# Shaping a minibinder against a DUF7352 protein

Our target is a DUF7352 domain-containing protein from Gammaproteobacteria, and what we have may be just one domain of it.

Target sequence: MIAMKTLHKFEVPLGSEGVDIELPQENTVRKVEYVVSVHTIFMWIEVEANAVLCDDKSKHHFRAYKTGDGIPEEAIHVGSAVDQYLPDAYHVYRTGPVN

The site brings together the target's N-terminal tail, neighboring strands, and a short helix with the loop that follows it. We approach it with a 74-residue minibinder.

Starting design: GSEEEEERELEEEVRRLFEKLLKRLDKGKKISDQIRQLIYTLFDYAKNFSGLSKLAKKVLKKIREKGYEIDIEQ

Backbone model:
Amino acid sequence: MIAMKTLHKFEVPLGSEGVDIELPQENTVRKVEYVVSVHTIFMWIEVEANAVLCDDKSKHHFRAYKTGDGIPEEAIHVGSAVDQYLPDAYHVYRTGPVN
Amino acid sequence: GSEEEEERELEEEVRRLFEKLLKRLDKGKKISDQIRQLIYTLFDYAKNFSGLSKLAKKVLKKIREKGYEIDIEQ
Repeated sequence: MIAMKTLHKFEVPLGSEGVDIELPQENTVRKVEYVVSVHTIFMWIEVEANAVLCDDKSKHHFRAYKTGDGIPEEAIHVGSAVDQYLPDAYHVYRTGPVN
Repeated sequence: GSEEEEERELEEEVRRLFEKLLKRLDKGKKISDQIRQLIYTLFDYAKNFSGLSKLAKKVLKKIREKGYEIDIEQ
């Protein structure tokens, strides 16, 4: 039996508030990209298709940091993206599932 | 060959996912944005498997009966 996977696209705001996304427990961030024309970070997260149809999801917090920002010790890096027109980079981190 | 076996296994998985989606719809459970994205993916795969045509049409009919606005091309 093949377990089908799928990729879903999400936006991560540039502000310090971050974003909460409900996701299956098993998920993998595969790509983070900054798109200059819309001033937005996009993030692609891989999940099992079957898990998308299940009700047991957890809330994950994602936040973008600029180079030099302080980052909480418990946060886990998931990807970085470079702004081609400015010497800035954005670094996306996640914190656990939120109860 | 082995590619044919992989194609049949993929068709079986897509069938199982359609059946699970159909059961979810029958129970009146909500359709999140993530499930909506999966629906488009499943119907796209169904174009490649003639054996899924009847099941795909049945699922689409149920989606419309439940009042969800999902734009699926024939």

The binder's first helix reaches from the target's tail, around I2 and M4, to its L53 and D55. Its second helix also faces the target's strand at H8 and F10. Each mutant is built from the current lead, the best design so far, and compared with it. Every structure and outcome here is computed, with no affinity measurements behind it.

## The surface from the target's tail to L53

We begin with L17S+L38H+T41L. Binder L17 rests against the target's M4, A49 and N50, binder L38 against its A49, V52 and L53, and binder T41 only grazes its M4 and T6. This mutant comes out far behind in the prediction, and no reliable bound arrangement emerges. Putting polar groups in place of two leucines plausibly spoils a hydrophobic contact, though we cannot separate the swaps.

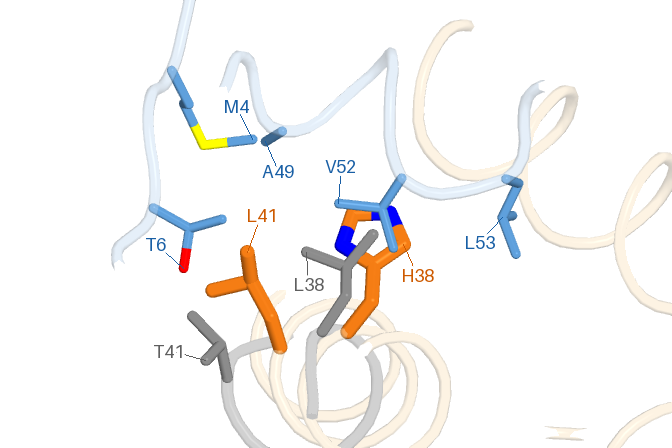
L38H and T41L near target M4, T6, A49, V52 and L53, with old side chains in gray, new ones in orange and target residues in blue. Each close-up shows one of several predicted models, with close polar atoms joined by dashes; some don't hold up in repeat predictions, and the text doesn't count them.

Next is R16W+T41Q, where binder R16 starts against the target's M1 and binder T41 is at the margin. The modelled interaction gets weaker. The tryptophan lies against target N50 instead of M1, and the glutamine hydrogen-bonds to target T6. Losing the tail contact may matter; in any case, a new hydrogen bond does not guarantee a gain.

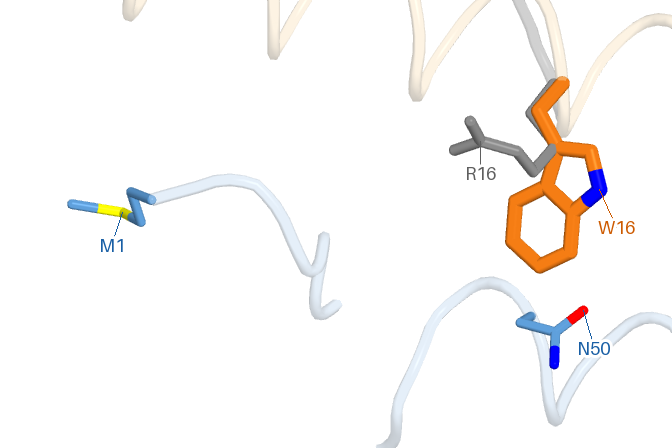
R16W with target M1 and N50.

Now take I35Q alone, replacing a binder isoleucine that touches target L53. The prediction is essentially unchanged. The glutamine contacts the target's V52 and L53 and hydrogen-bonds to the V52 backbone, while binder R24 also settles against L53. The position seems to accept a polar side chain that has a partner.

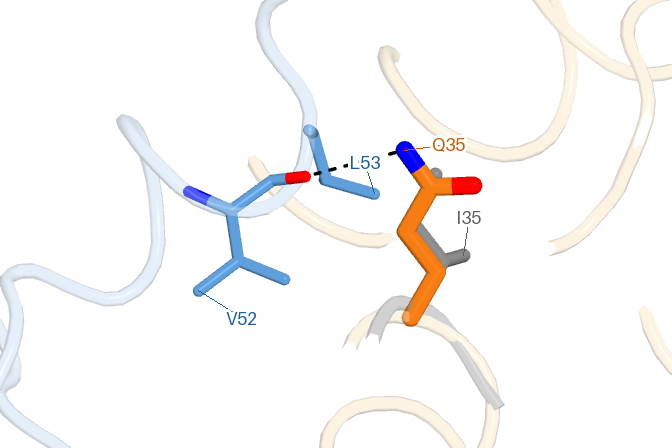
I35Q with target V52 and L53.

In E13Y+K20S+I35Y, binder E13 has been brushing the target's I2, A3 and M4. Binder K20 hydrogen-bonds to target N50 and, like I35, leans on target L53. The combination is computed to be highly unfavorable, and its placement on the target is uncertain. Serine probably lacks lysine's reach, and either tyrosine could crowd the interface.

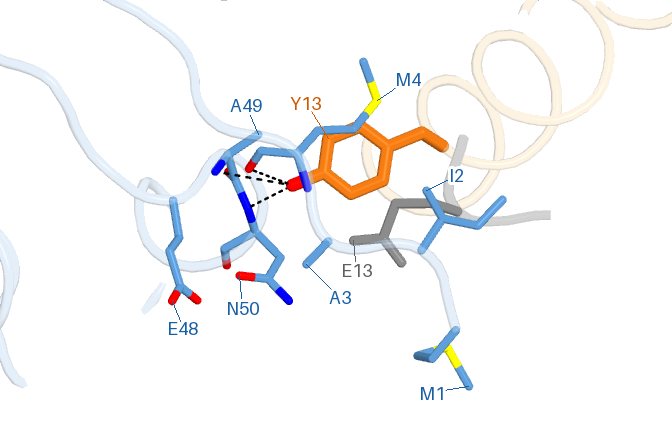
E13Y with target M1 through M4, E48, A49 and N50.

E9Q removes the charge from a binder glutamate lying against target I2. It comes out about level in the prediction. Glutamine keeps the same contact, suggesting that the charge matters little here.

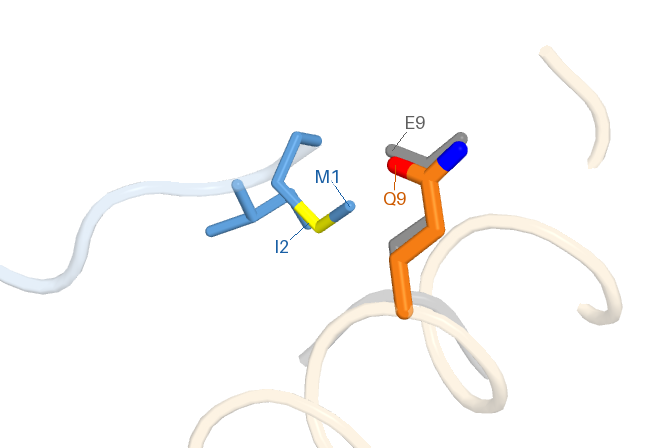
E9Q with target M1 and I2.

E9L+K20R+L38F changes three binder residues: E9 beside target I2, K20 at target N50 and L53, and L38 over target A49, V52 and L53. It is expected to hurt badly, and the model finds no convincing way to dock it. Although arginine keeps the positive charge and phenylalanine stays hydrophobic, both are bulkier, so fit could be the problem.

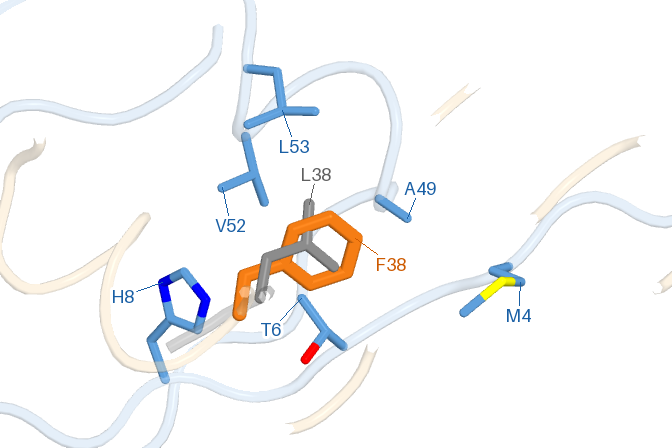
L38F with target M4, T6, H8, A49, V52 and L53.

With L17F, we change only the binder leucine that meets the target's M4, A49 and N50. The predicted interaction gets much weaker, leaving no dependable complex to inspect. This time we can assign the loss to one swap. Hydrophobicity is not enough, and the likely explanation is that the ring does not fit the leucine's space.

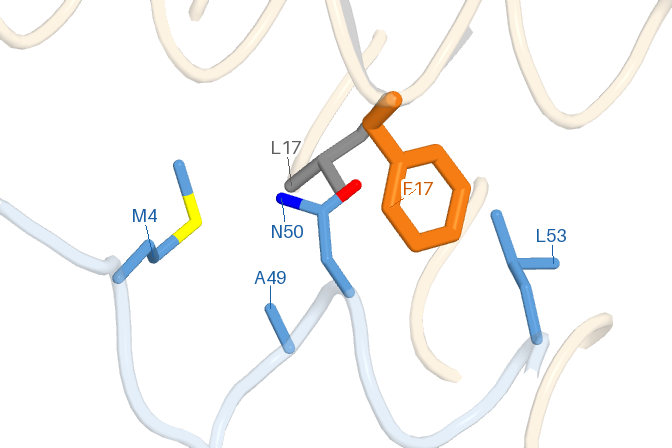
L17F with target M4, A49, N50 and L53.

Consider E9Y+L42V. Binder E9 touches target I2, and binder L42 just reaches target M4. The pair comes out behind in the prediction. Tyrosine contacts both M1 and I2 of the target, valine still skims M4, and binder T41 gains a hydrogen bond to target T6. These contacts do not explain the decline.

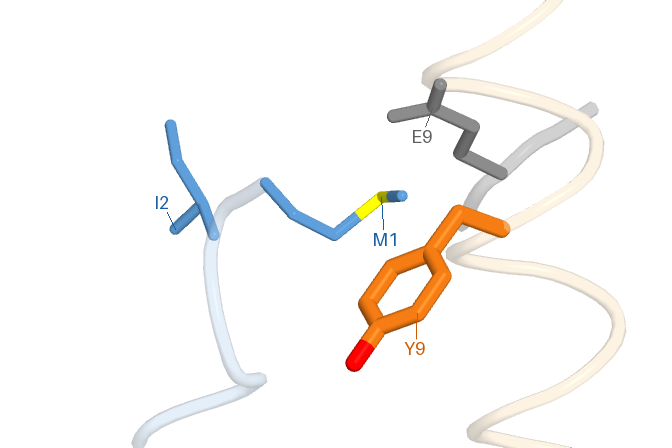
E9Y with target M1 and I2.

E13A+I35Q trims the binder glutamate near the target's tail and again replaces the isoleucine beside target L53. The computed effect is neutral. Alanine lightly touches target I2 and M4, and glutamine keeps to target V52, again bonding to its backbone. Binder K20 also rests against target N50. Since I35Q alone was neutral too, the E13 side chain appears dispensable in this lead.

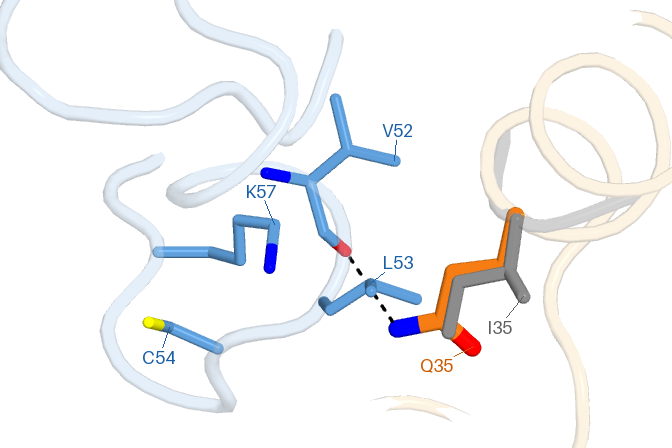
I35Q with target V52, L53, C54 and K57.

## The target's L53 loop and the strand at H8 and F10

We turn to V14A+R24Y+L38R. Binder V14 grazes target M4, while binder R24 hydrogen-bonds to the backbone of target L53 and forms a salt bridge with target D55. Binder L38 covers the target's A49, V52 and L53. The mutant falls far behind in the prediction, without a trustworthy bound structure. Placing arginine's charge against that nonpolar patch is a plausible cause, but the other swaps may contribute.

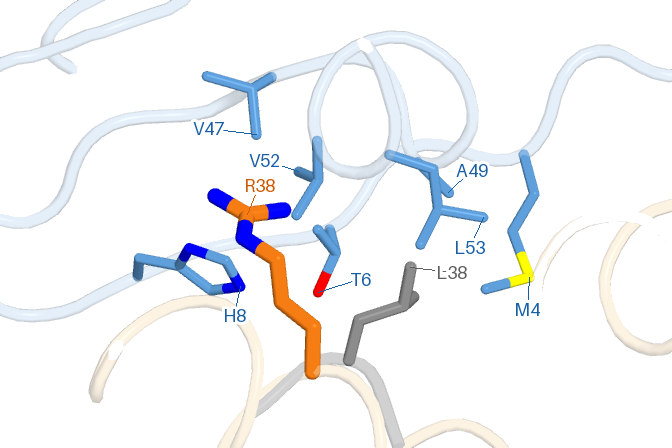
L38R, laid onto the earlier design's pose, with target M4, T6, H8, V47, A49, V52 and L53.

R24W+S32D replaces that same binder arginine, with its links to target L53 and D55, along with a binder loop serine that has no lasting target contact. The modelled interaction gets stronger, and both swaps enter the current lead. Tryptophan lies against the target's L53 and C54, while the aspartate makes no steady contact.

Elsewhere, binder K20 and Q37 gain hydrogen bonds to the backbones of target N50 and K9, respectively, and binder T41 gains one to target T6. Binder Q34 leaves target H8, and binder I35 leaves target L53. A broad ring covering the loop may be worth more than an exposed salt bridge, though S32D could help indirectly.

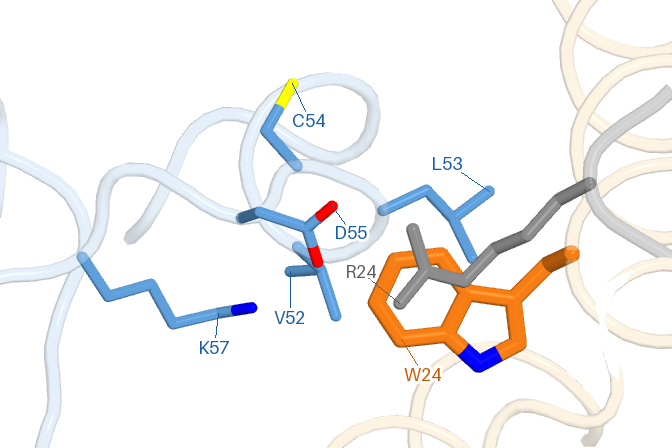
R24W with target V52, L53, C54, D55 and K57.

On this new lead we try Q34V+L38I. Binder Q34 touches target F10 and hydrogen-bonds to the backbone of target E22, and binder L38 still sits over target A49, V52 and L53. The pair is computed to be unfavorable. Valine meets the target's H8, F10 and V52, while isoleucine trades target L53 for T6.

Binder E13 and L17 gain contacts, but the binder loses the K20 and Q37 backbone bonds and W24's contact with target C54. Isoleucine branches closer to the backbone than leucine does and may shift the helices, although neither swap is tested alone.

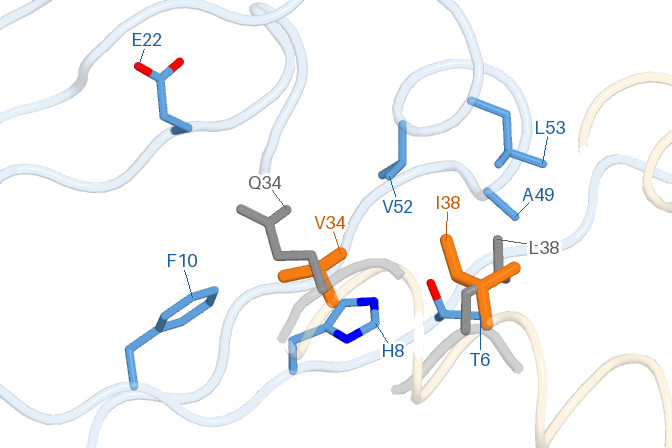
Q34V and L38I with target T6, H8, F10, E22, A49, V52 and L53.

Next comes L17F+I35V, with binder L17 against target M4, A49 and N50, and binder I35 now against target V52. The prediction puts it far behind, and no clear binding mode appears. That echoes L17F alone, so the phenylalanine is probably sufficient to explain it, and we learn little about the valine.

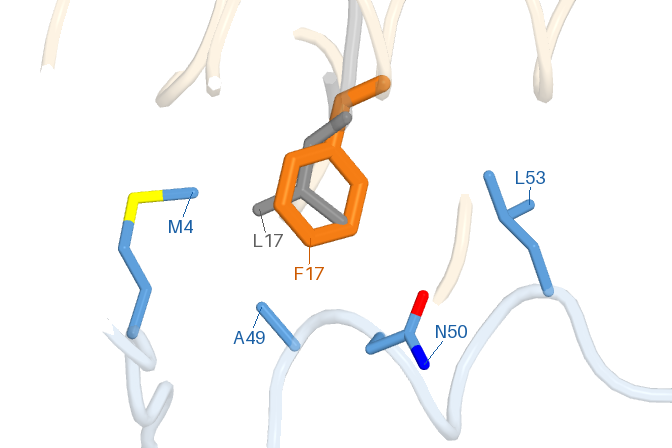
L17F with target M4, A49, N50 and L53.

Q34I, by itself, replaces the binder glutamine that touches target F10 and bonds to the target's E22 backbone. It comes out ahead in the prediction and joins the current lead. Isoleucine contacts the target's H8, F10, V52 and K57. Binder I35 regains target L53, while binder T41 loses its bond to target T6.

Filling the space between the target's rings and V52 apparently outweighs the lost hydrogen bonds. The earlier valine did not reach K57 and came with L38I, and either difference might account for the contrast.

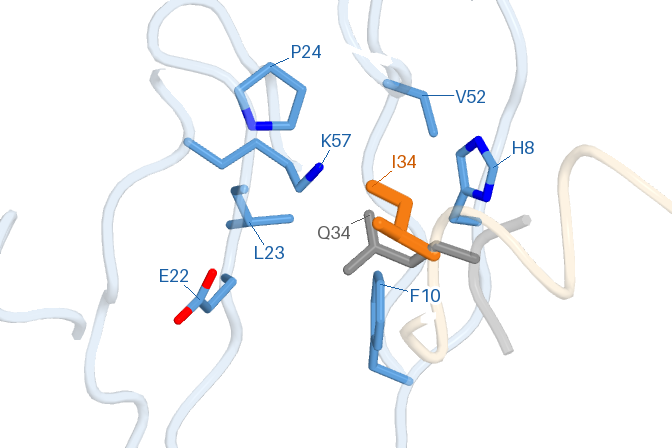
Q34I with target H8, F10, E22, L23, P24, V52 and K57.

## The face toward the target's N-terminus

L10D+L17N changes binder L10, which skims target I2 and M4, and binder L17, seated against target M4, A49 and N50. The modelled interaction becomes far weaker. Aspartate holds no steady contact, asparagine only brushes the surface, and binder K20 loses its contact and hydrogen bond with target N50. Asparagine is near leucine in size but polar, so lost hydrophobic contact is a reasonable reading, with L10D possibly sharing the blame.

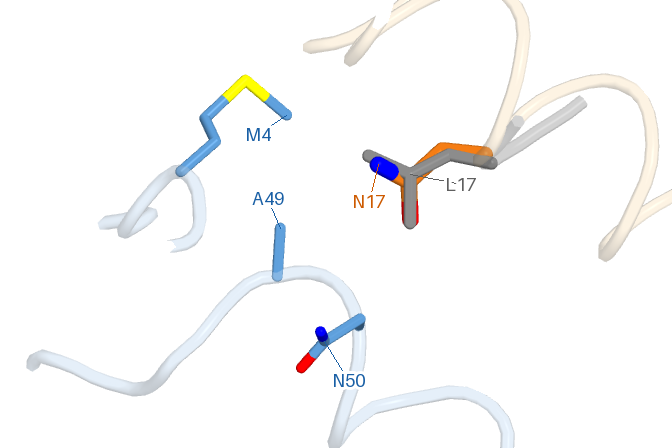
L17N with target M4, A49 and N50.

Now we have R16Q+Y45I+I70F. In the current lead, binder R16 only grazes target N50, binder Y45 rests on target M4, and binder I70 has no persistent target contact. The combination is computed to be favorable, and all three swaps carry forward. Glutamine contacts target I2 as binder E9 lets go of it, isoleucine keeps the M4 contact, and phenylalanine has no steady target partner. Smaller side chains may accommodate the target's tail better, but no single swap can take the credit.

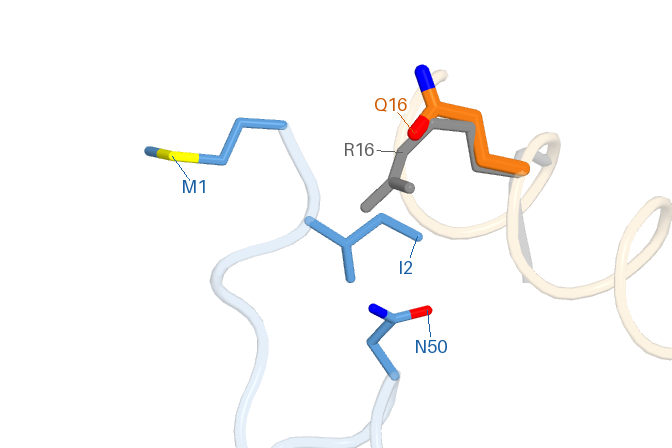
R16Q with target M1, I2 and N50.

E9R+Y68E alters two binder residues that have no steady target contact in this lead. The prediction hardly moves, so the current lead stays. Neither new side chain engages the target, which is consistent with charge changes being tolerated at these positions.

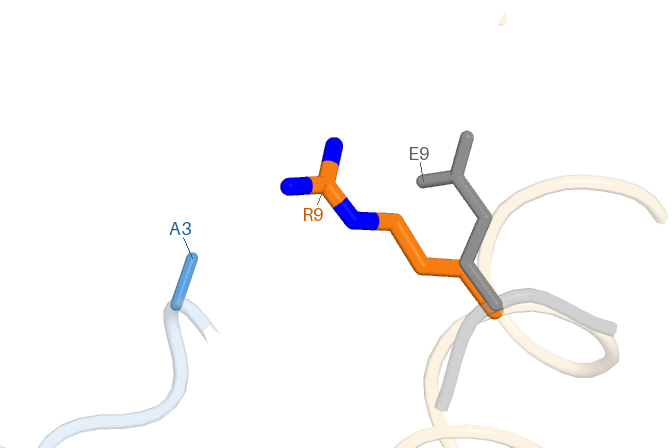
E9R with target A3.

## The whole interface

The best design overall carries R16Q+R24W+S32D+Q34I+Y45I+I70F. It comes out far ahead of the starting design in the prediction, and its interface is modelled with confidence.

Final design: GSEEEEERELEEEVRQLFEKLLKWLDKGKKIDDIIRQLIYTLFDIAKNFSGLSKLAKKVLKKIREKGYEFDIEQ

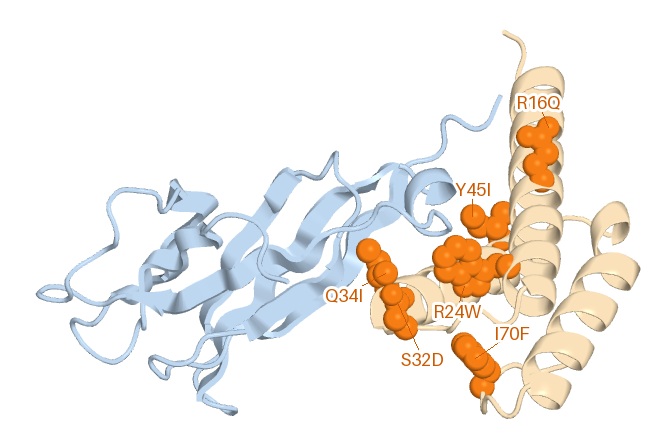
The final complex, with the target in pale blue, the binder in pale orange and side chains that differ from the start as orange spheres.

So what does this target want? The predictions favor a closely fitted hydrophobic center, with binder L17 against target I2, M4 and A49, and binder L21 and L38 at target L53. Keep leucine at binder 17 and 38. Phenylalanine at 17 is expected to hurt badly by itself. Polar replacements there, and every replacement at 38, also fall behind, though always alongside other swaps.

Around that center, the predictions favor isoleucine at binder 34, between target H8, F10 and V52, which is the one gain traced to a single swap. The best design also has tryptophan at binder 24 over the target's L53 loop, and glutamine at 16 and isoleucine at 45 against the target's tail. Each of those arrives with other swaps, so its own contribution is less certain.

Polar contacts complete the modelled interface: binder K20 with target N50, binder K29 with target D55, binder Q37 with target H8 and the K9 backbone, and binder E13 with the target's A3 backbone. Binder positions 9, 13 and 35 tolerate some swaps, but mutants with tyrosine at any of them fall behind. Above all, the predictions favor preserving the central leucines, avoiding extra bulk or polarity in their place, and adding nonpolar contact beside them.